# Minibinder mutations against pyrophosphatase PpaX

The target was pyrophosphatase PpaX from Bacillota.

Target sequence: MTEPHTSRHTTNTQTKHGPKLRSQGASAEGARCPFHAVLFDLDGTLLDTTQAIYESLKYTIRHFTGATPKDEELHPYMGLPVFEQFSKLLPGRAVEACEVYEAHNLSIHKDYVKPYPGAVDVLQALKANGVKIALVTSKRRRTATVGLEIAGITHLFDATVFCEDTPENKPHPAPVLKALDLLGCTQESASINQTFPLNVLMVGDSPWDIASAKNAQRFLEEKAKSSGSGPSPAVPVIKTAGVTYGAFPKEAVAAQNPDYILDSISQVLTLCALEA

Starting minibinder sequence: MALADYYKELSPEDKAIFEEFAEWLLERQPNWAELAHQLLFIPSDDPDFTEQVREWSEQLIGWFEEFQAKKRQ

Folding the sequences together gives this model.
Amino acid sequence: MTEPHTSRHTTNTQTKHGPKLRSQGASAEGARCPFHAVLFDLDGTLLDTTQAIYESLKYTIRHFTGATPKDEELHPYMGLPVFEQFSKLLPGRAVEACEVYEAHNLSIHKDYVKPYPGAVDVLQALKANGVKIALVTSKRRRTATVGLEIAGITHLFDATVFCEDTPENKPHPAPVLKALDLLGCTQESASINQTFPLNVLMVGDSPWDIASAKNAQRFLEEKAKSSGSGPSPAVPVIKTAGVTYGAFPKEAVAAQNPDYILDSISQVLTLCALEA
Amino acid sequence: MALADYYKELSPEDKAIFEEFAEWLLERQPNWAELAHQLLFIPSDDPDFTEQVREWSEQLIGWFEEFQAKKRQ
Repeated sequence: MTEPHTSRHTTNTQTKHGPKLRSQGASAEGARCPFHAVLFDLDGTLLDTTQAIYESLKYTIRHFTGATPKDEELHPYMGLPVFEQFSKLLPGRAVEACEVYEAHNLSIHKDYVKPYPGAVDVLQALKANGVKIALVTSKRRRTATVGLEIAGITHLFDATVFCEDTPENKPHPAPVLKALDLLGCTQESASINQTFPLNVLMVGDSPWDIASAKNAQRFLEEKAKSSGSGPSPAVPVIKTAGVTYGAFPKEAVAAQNPDYILDSISQVLTLCALEA
Repeated sequence: MALADYYKELSPEDKAIFEEFAEWLLERQPNWAELAHQLLFIPSDDPDFTEQVREWSEQLIGWFEEFQAKKRQ
């Protein structure tokens, strides 16, 4: 099949991606990747950081109380931002607790952090096929970078959004909107020749990943209406995929009504009509 | 000024007030409360201490000082 509508001429110096996926994937009447870009959460999605988090929470609570909680007691707090966790777990000591937590978490990162099976292969395949890739994480840049270096994936992202890059965190749309802007996927950031709608996939293991992406879609749709864009607004279409293997139970993710539920990260390639 | 540097120079009494401020902020502006926590790890000599981080730090310091002043009334 054809990639006949692909430009045979180079676009204006935009050669930052791998082979032109949109020109052929397939010499047969092959499927083409429906997504222009894929946005990934880090913890619980690309990197298995769950045990590092449990160990750091337990260490910190023991430091302040002398008692070590069971993992079951901590489970309801998993996925909350660290400060919010300690505001609930150690009220009045949350700032101090976060300091102890962060130091310990960094000290054990190499022992507990690893990519999920298939994660590196997925990122490499997306990159090689010209699909834009962004990281959208609630982690601080320094801590996230340690994990990215352990996994050897830092160079695969076209854009990265860390907690320092927006004042609002998931489920607020700001982190997703920032990533879309950096990738050139919004009307304001797109090249003049970009056609819409662009399909974007957000992949995460938490209800907040799904909600943040849906909130971003809603924000962009409302913005287009308010600006009088007419019946064909230049708004990306953001689809959502919840993974089941991360920190959150499948039921919590499913309750946010993602467009897809994935049991392995490799299924992103299936959604993209790609092979690892 | 980095929030991290500012916080480290606070007296123990003022650090306790900062804990109250952080919890007060969490209930009203939860994203700013989480940002405050992250900025506590970015001192002025950190490569991640950008102009944006400085602006956010100064906003948070200003809000904290208003919070302190109201507690003294």

Each reported effect was computed from a predicted structure, and neither effects nor structures were measured.

## 1. p.Asp48Glu

The predicted verdict on p.Asp48Glu was detrimental, so the starting design remained the running best. The mutation lengthened an acidic side chain in a binder loop by one methylene group. Neither design could be placed reliably on the target, so no contact explained the loss.

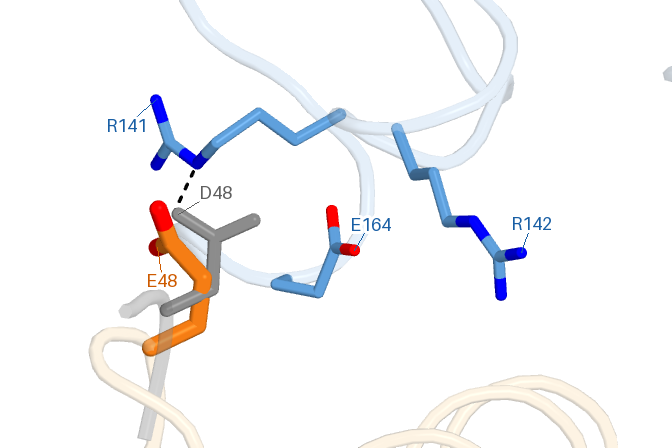
The p.Asp48Glu site, with the old side chain in gray, the new one in orange, and target Arg141, Arg142 and Glu164 in blue. The close-ups each come from a single predicted structure, whose polar contacts are dashed; the description keeps to bonds found in a majority of the models.

## 2. p.Ala22Trp

For p.Ala22Trp, the computed binding outlook was negative, and the mutation was dropped. A methyl group in binder helix 2 became a bulky indole. The ring may have been hard to accommodate, but neither design had a dependable pose to support that inference.

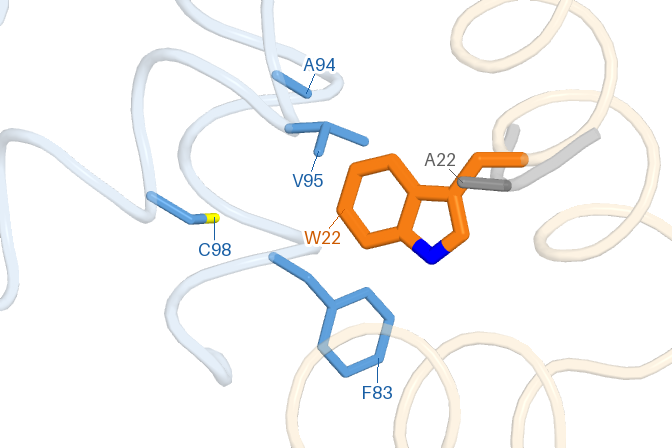
The p.Ala22Trp site with target Phe83, Ala94, Val95 and Cys98.

## 3. p.Glu34Arg/p.Asp46Ile

What p.Glu34Arg/p.Asp46Ile did to predicted binding was leave it about the same, and the pair was not kept. It reversed a charge in binder helix 3 and made an acidic loop residue hydrophobic. The binding mode remained uncertain, and the separate effects of the mutations were unknown.

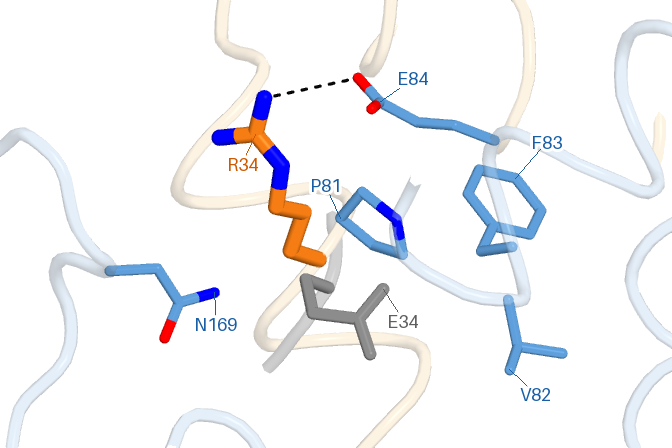
The p.Glu34Arg site with target Pro81, Val82, Phe83, Glu84 and Asn169.

## 4. p.Phe41His

With p.Phe41His, the binder's modelled hold on the target loosened, and the running best was unchanged. Histidine put a smaller, more polar ring in binder helix 3. Reduced hydrophobicity was a possible cause, though there were no trustworthy contacts to compare.

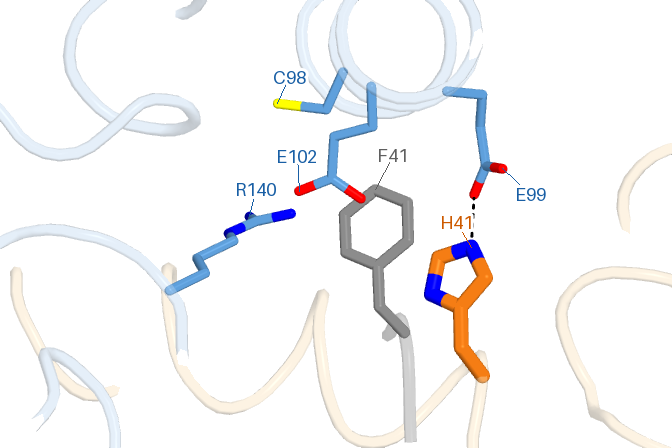
The p.Phe41His site with target Cys98, Glu99, Glu102 and Arg140.

## 5. p.Tyr7His/p.Leu35Asn

The p.Tyr7His/p.Leu35Asn variant was predicted to be detrimental and was set aside. It shrank an aromatic residue in binder helix 1 and replaced a helix 3 leucine with a polar residue less suited to helices. With paired mutations and no settled pose, neither could be singled out.

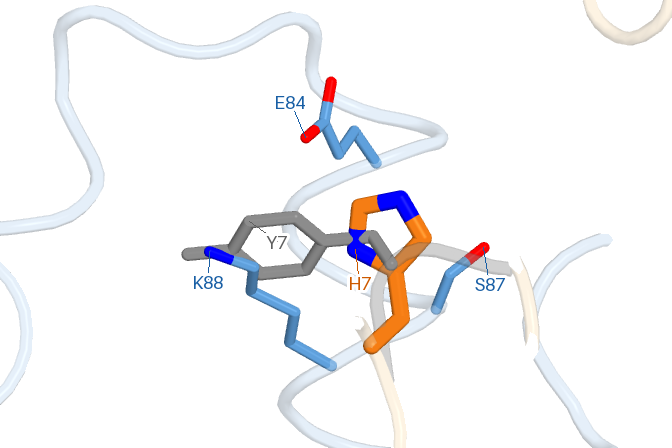
The p.Tyr7His site, with the old binder overlaid on the new pose, beside target Glu84, Ser87 and Lys88.

## 6. p.Ala33Met

The predicted outlook for p.Ala33Met was unfavorable, so alanine stayed. Methionine added a long, flexible, nonpolar side chain to binder helix 3. The binder's placement was too uncertain, before and after, to reveal a cause.

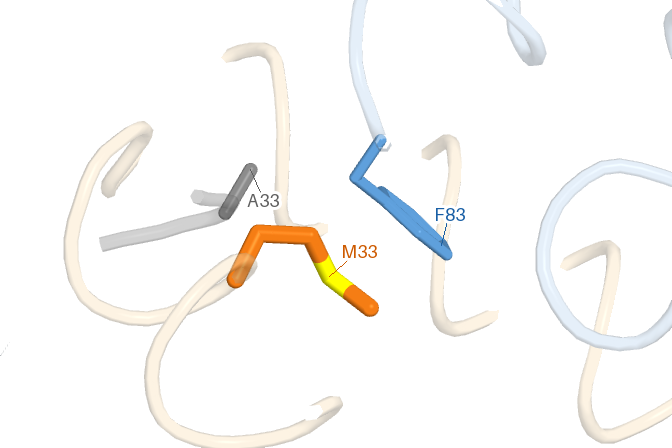
The p.Ala33Met site with target Phe83.

## 7. p.Asn31Ser

The effect of p.Asn31Ser was to leave computed binding roughly as it was, and it was not carried forward. One small polar residue replaced another in binder helix 3. Their similarity might have accounted for the result, but neither design gave reliable contacts.

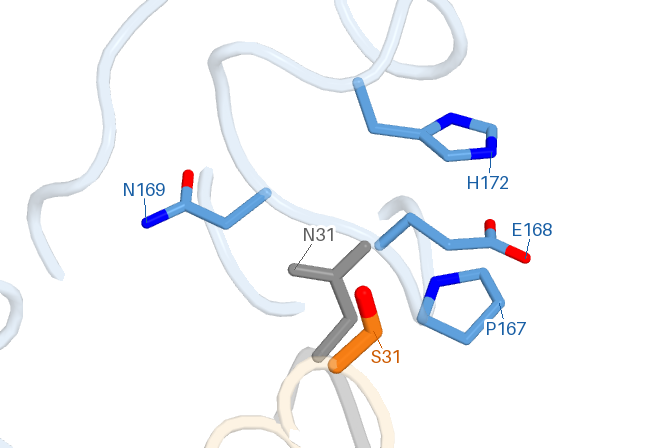
The p.Asn31Ser site with target Pro167, Glu168, Asn169 and His172.

## 8. p.Glu19Val

With p.Glu19Val, the binder's predicted grip weakened, and the mutation was discarded. Valine removed a carboxylate from binder helix 2 and introduced a β-branched side chain, which helices generally tolerate less well. Either change could have mattered, as the interface was still unresolved.

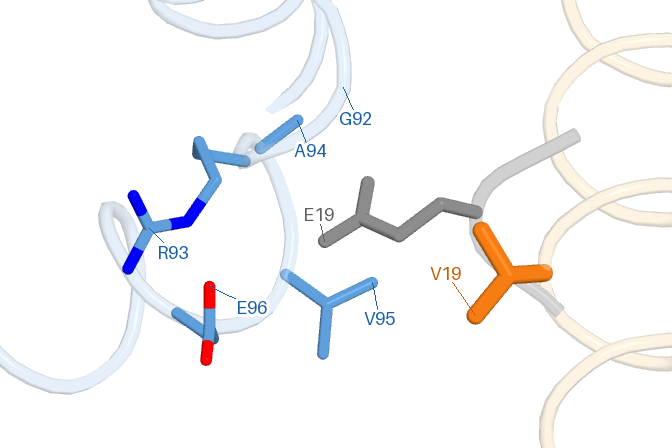
The p.Glu19Val site with target Gly92, Arg93, Ala94, Val95 and Glu96.

## 9. p.Glu19His

The computed verdict on p.Glu19His was detrimental, leaving the starting design as the running best. Both a polar ring and a nonpolar branch had now fared worse at this helix 2 position. That suggested a value in glutamate's charge or helix preference, although no firm pose backed either reading.

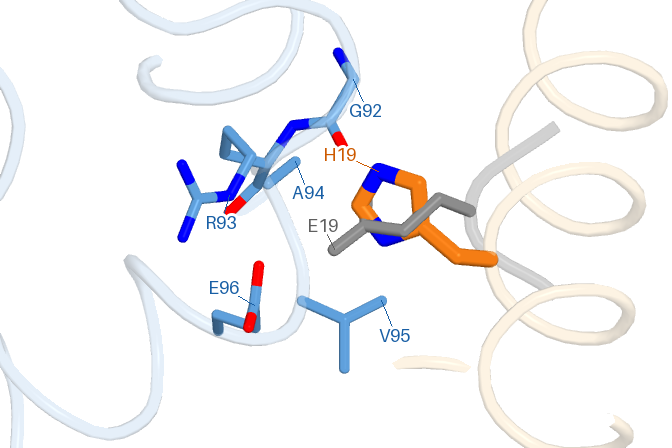
The p.Glu19His site with the target stretch from Gly92 to Glu96.

## 10. p.Phe41Asn

For p.Phe41Asn, the modelled binding outlook was negative, and phenylalanine was retained. A short amide replaced the aromatic ring in binder helix 3. Contacts were again too uncertain to interpret, but this result and the histidine one suggested that the position disfavored polar residues.

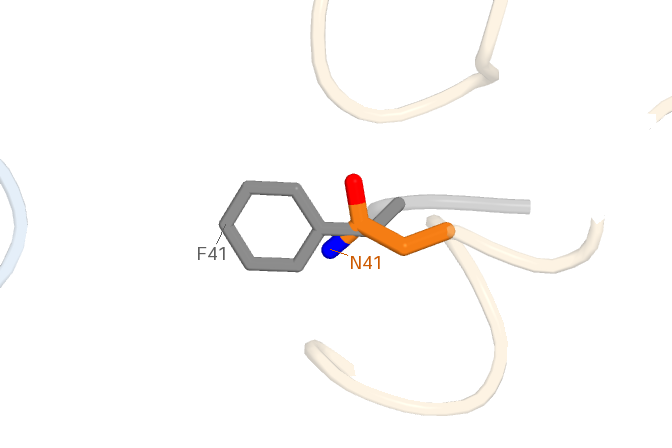
The p.Phe41Asn site, with the old binder overlaid on the new pose and no target residue near enough to draw.

## 11. p.Trp56Tyr

What p.Trp56Tyr did to predicted binding was strengthen it greatly, and the variant became the running best. With tryptophan at this helix 4 position, the binder had no dependable placement. With tyrosine it took up a defined pose, in which Tyr56 rested against Thr166 and Pro167 in a target loop.

Aromatic rings often pack well against proline, and the smaller phenol may have fitted this loop where the indole did not. That remained an inference, since there were no earlier contacts for comparison.

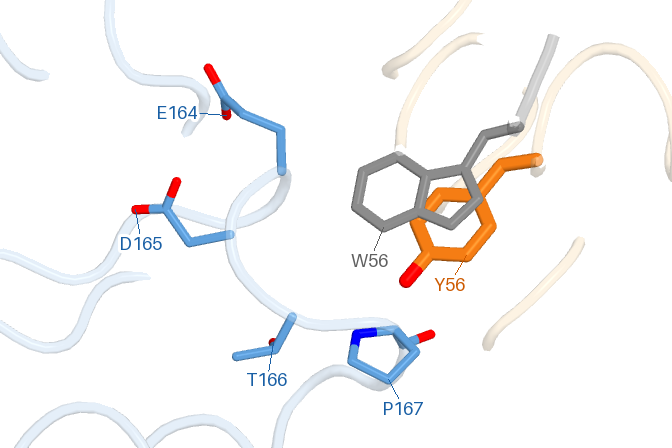
The p.Trp56Tyr site with target Glu164, Asp165, Thr166 and Pro167.

## 12. p.Ala22Met

With p.Ala22Met, the binder's modelled hold tightened, and the mutation joined Tyr56 in the running best. Ala22 in binder helix 2 had touched only target Phe83. Methionine kept that contact and also reached target Val95, spanning hydrophobic residues on the target's helices.

A flexible chain probably filled this space better than a methyl group. Tryptophan's earlier loss suggested that bulk alone was not enough, although it had been tried in a design without Tyr56.

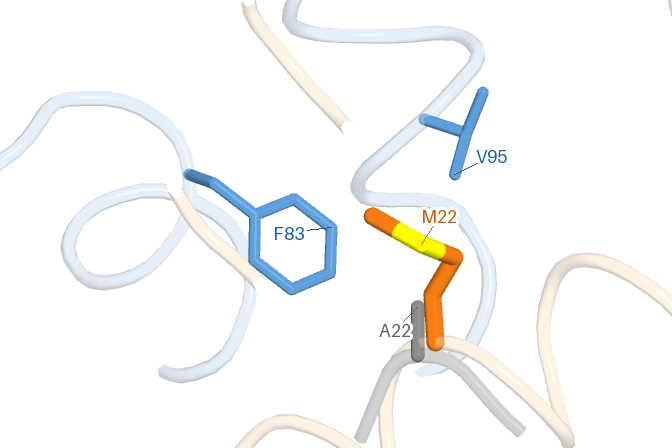
The p.Ala22Met site with target Phe83 and Val95.

## 13. p.Phe41Leu

The p.Phe41Leu variant was predicted to be beneficial and became the running best, retaining Met22 and Tyr56. Leucine in binder helix 3 lay against target Glu99, Glu102 and Arg140, just as phenylalanine had, so its partners alone did not explain the gain. A compact nonpolar residue may have suited the aliphatic stems of those charged side chains, consistent with the earlier losses for histidine and asparagine.

Elsewhere, binder Glu34 gained a hydrogen bond to the backbone of target Val82, and binder His37 met target Glu102. Binder Glu23 exchanged a hydrogen bond to the backbone of target Gly92 for contact with target Ser87. Binder Ile42 and Asp48 lost their packing against target Arg140 and Arg141, respectively.

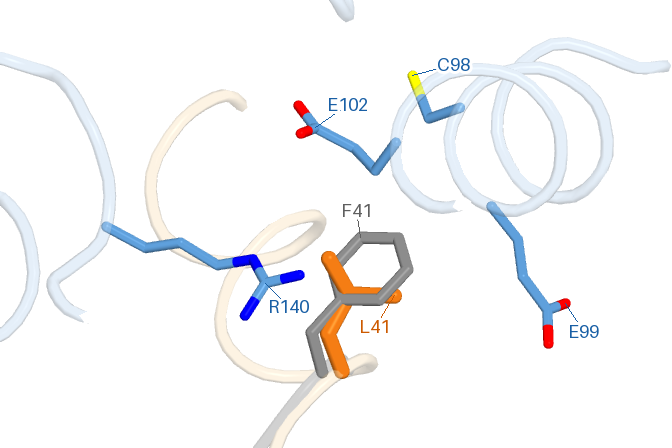
The p.Phe41Leu site with target Cys98, Glu99, Glu102 and Arg140.

## 14. p.His37Val/p.Gln52Asn

For p.His37Val/p.Gln52Asn, the computed binding outlook was positive, and both mutations entered the running best. His37 in binder helix 3 had contacted target Val82, Phe83, Cys98 and Glu102, whereas valine kept only Phe83 and Cys98. In binder helix 4, Gln52 had grazed target Glu164, and asparagine made similarly faint contact with Glu164 and Asp165.

Binder Glu23, Leu26 and Leu41 lost contact with target Ser87, Glu84 and Glu99, respectively, and binder Glu34 came near the like-charged target Glu84. These shifts did not readily explain the improvement. Valine may have matched its nonpolar neighbors better, but neither mutation was tested alone.

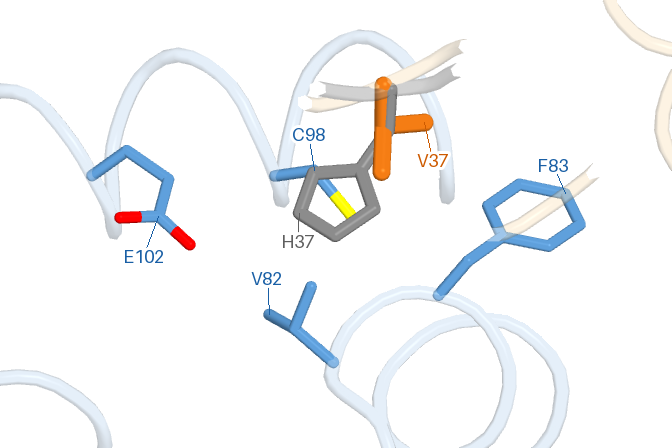
The p.His37Val site with target Val82, Phe83, Cys98 and Glu102.

## The overall best design

The best design carried p.Ala22Met/p.His37Val/p.Phe41Leu/p.Gln52Asn/p.Trp56Tyr. It was predicted to bind far better than the start, through a confidently modelled interface.

Final sequence: MALADYYKELSPEDKAIFEEFMEWLLERQPNWAELAVQLLLIPSDDPDFTENVREYSEQLIGWFEEFQAKKRQ

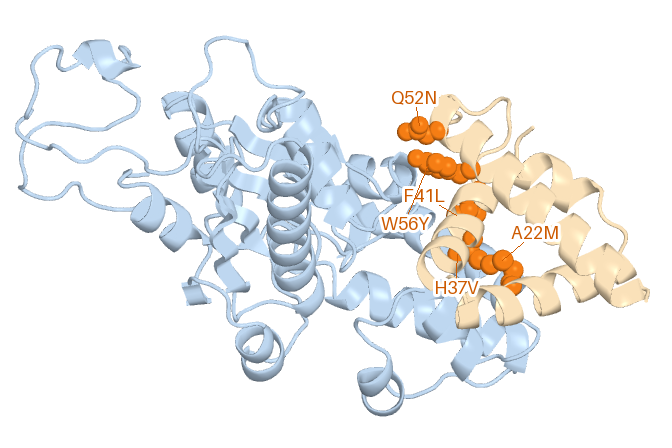
The whole final complex, with the target in pale blue, the binder in pale orange, and side chains that differ from the start as orange spheres.

## What the predictions favored

The predictions favored nonpolar coverage of target Phe83, Val95 and Cys98. Binder Leu26, Ala33 and Val37 gathered around Phe83, with Val37 also reaching Cys98. Binder Tyr7 and Phe18 covered Val95, and the flexible Met22 bridged Phe83 and Val95. A second patch centered on target Pro167, met by binder Trp32, Leu35 and Tyr56, where tyrosine in place of tryptophan gave the one large gain.

Polar residues bordered these patches. Binder Glu19 hydrogen-bonded to the target backbone from Ala94 to Glu96, and binder Glu34 to that from Val82 to Glu84. Binder Gln38 hydrogen-bonded to target Glu102, while binder Asp46 and Asp48 formed salt bridges with target Arg142. The modelled interface therefore supported keeping these acids and the amide, along with leucine at binder position 41.

Binder choices to avoid were histidine or asparagine at 41, valine or histidine at 19, tryptophan at 22, methionine at 33, glutamate at 48, and His7 paired with Asn35. These warnings were tentative, because all came from designs whose placement on the target was uncertain.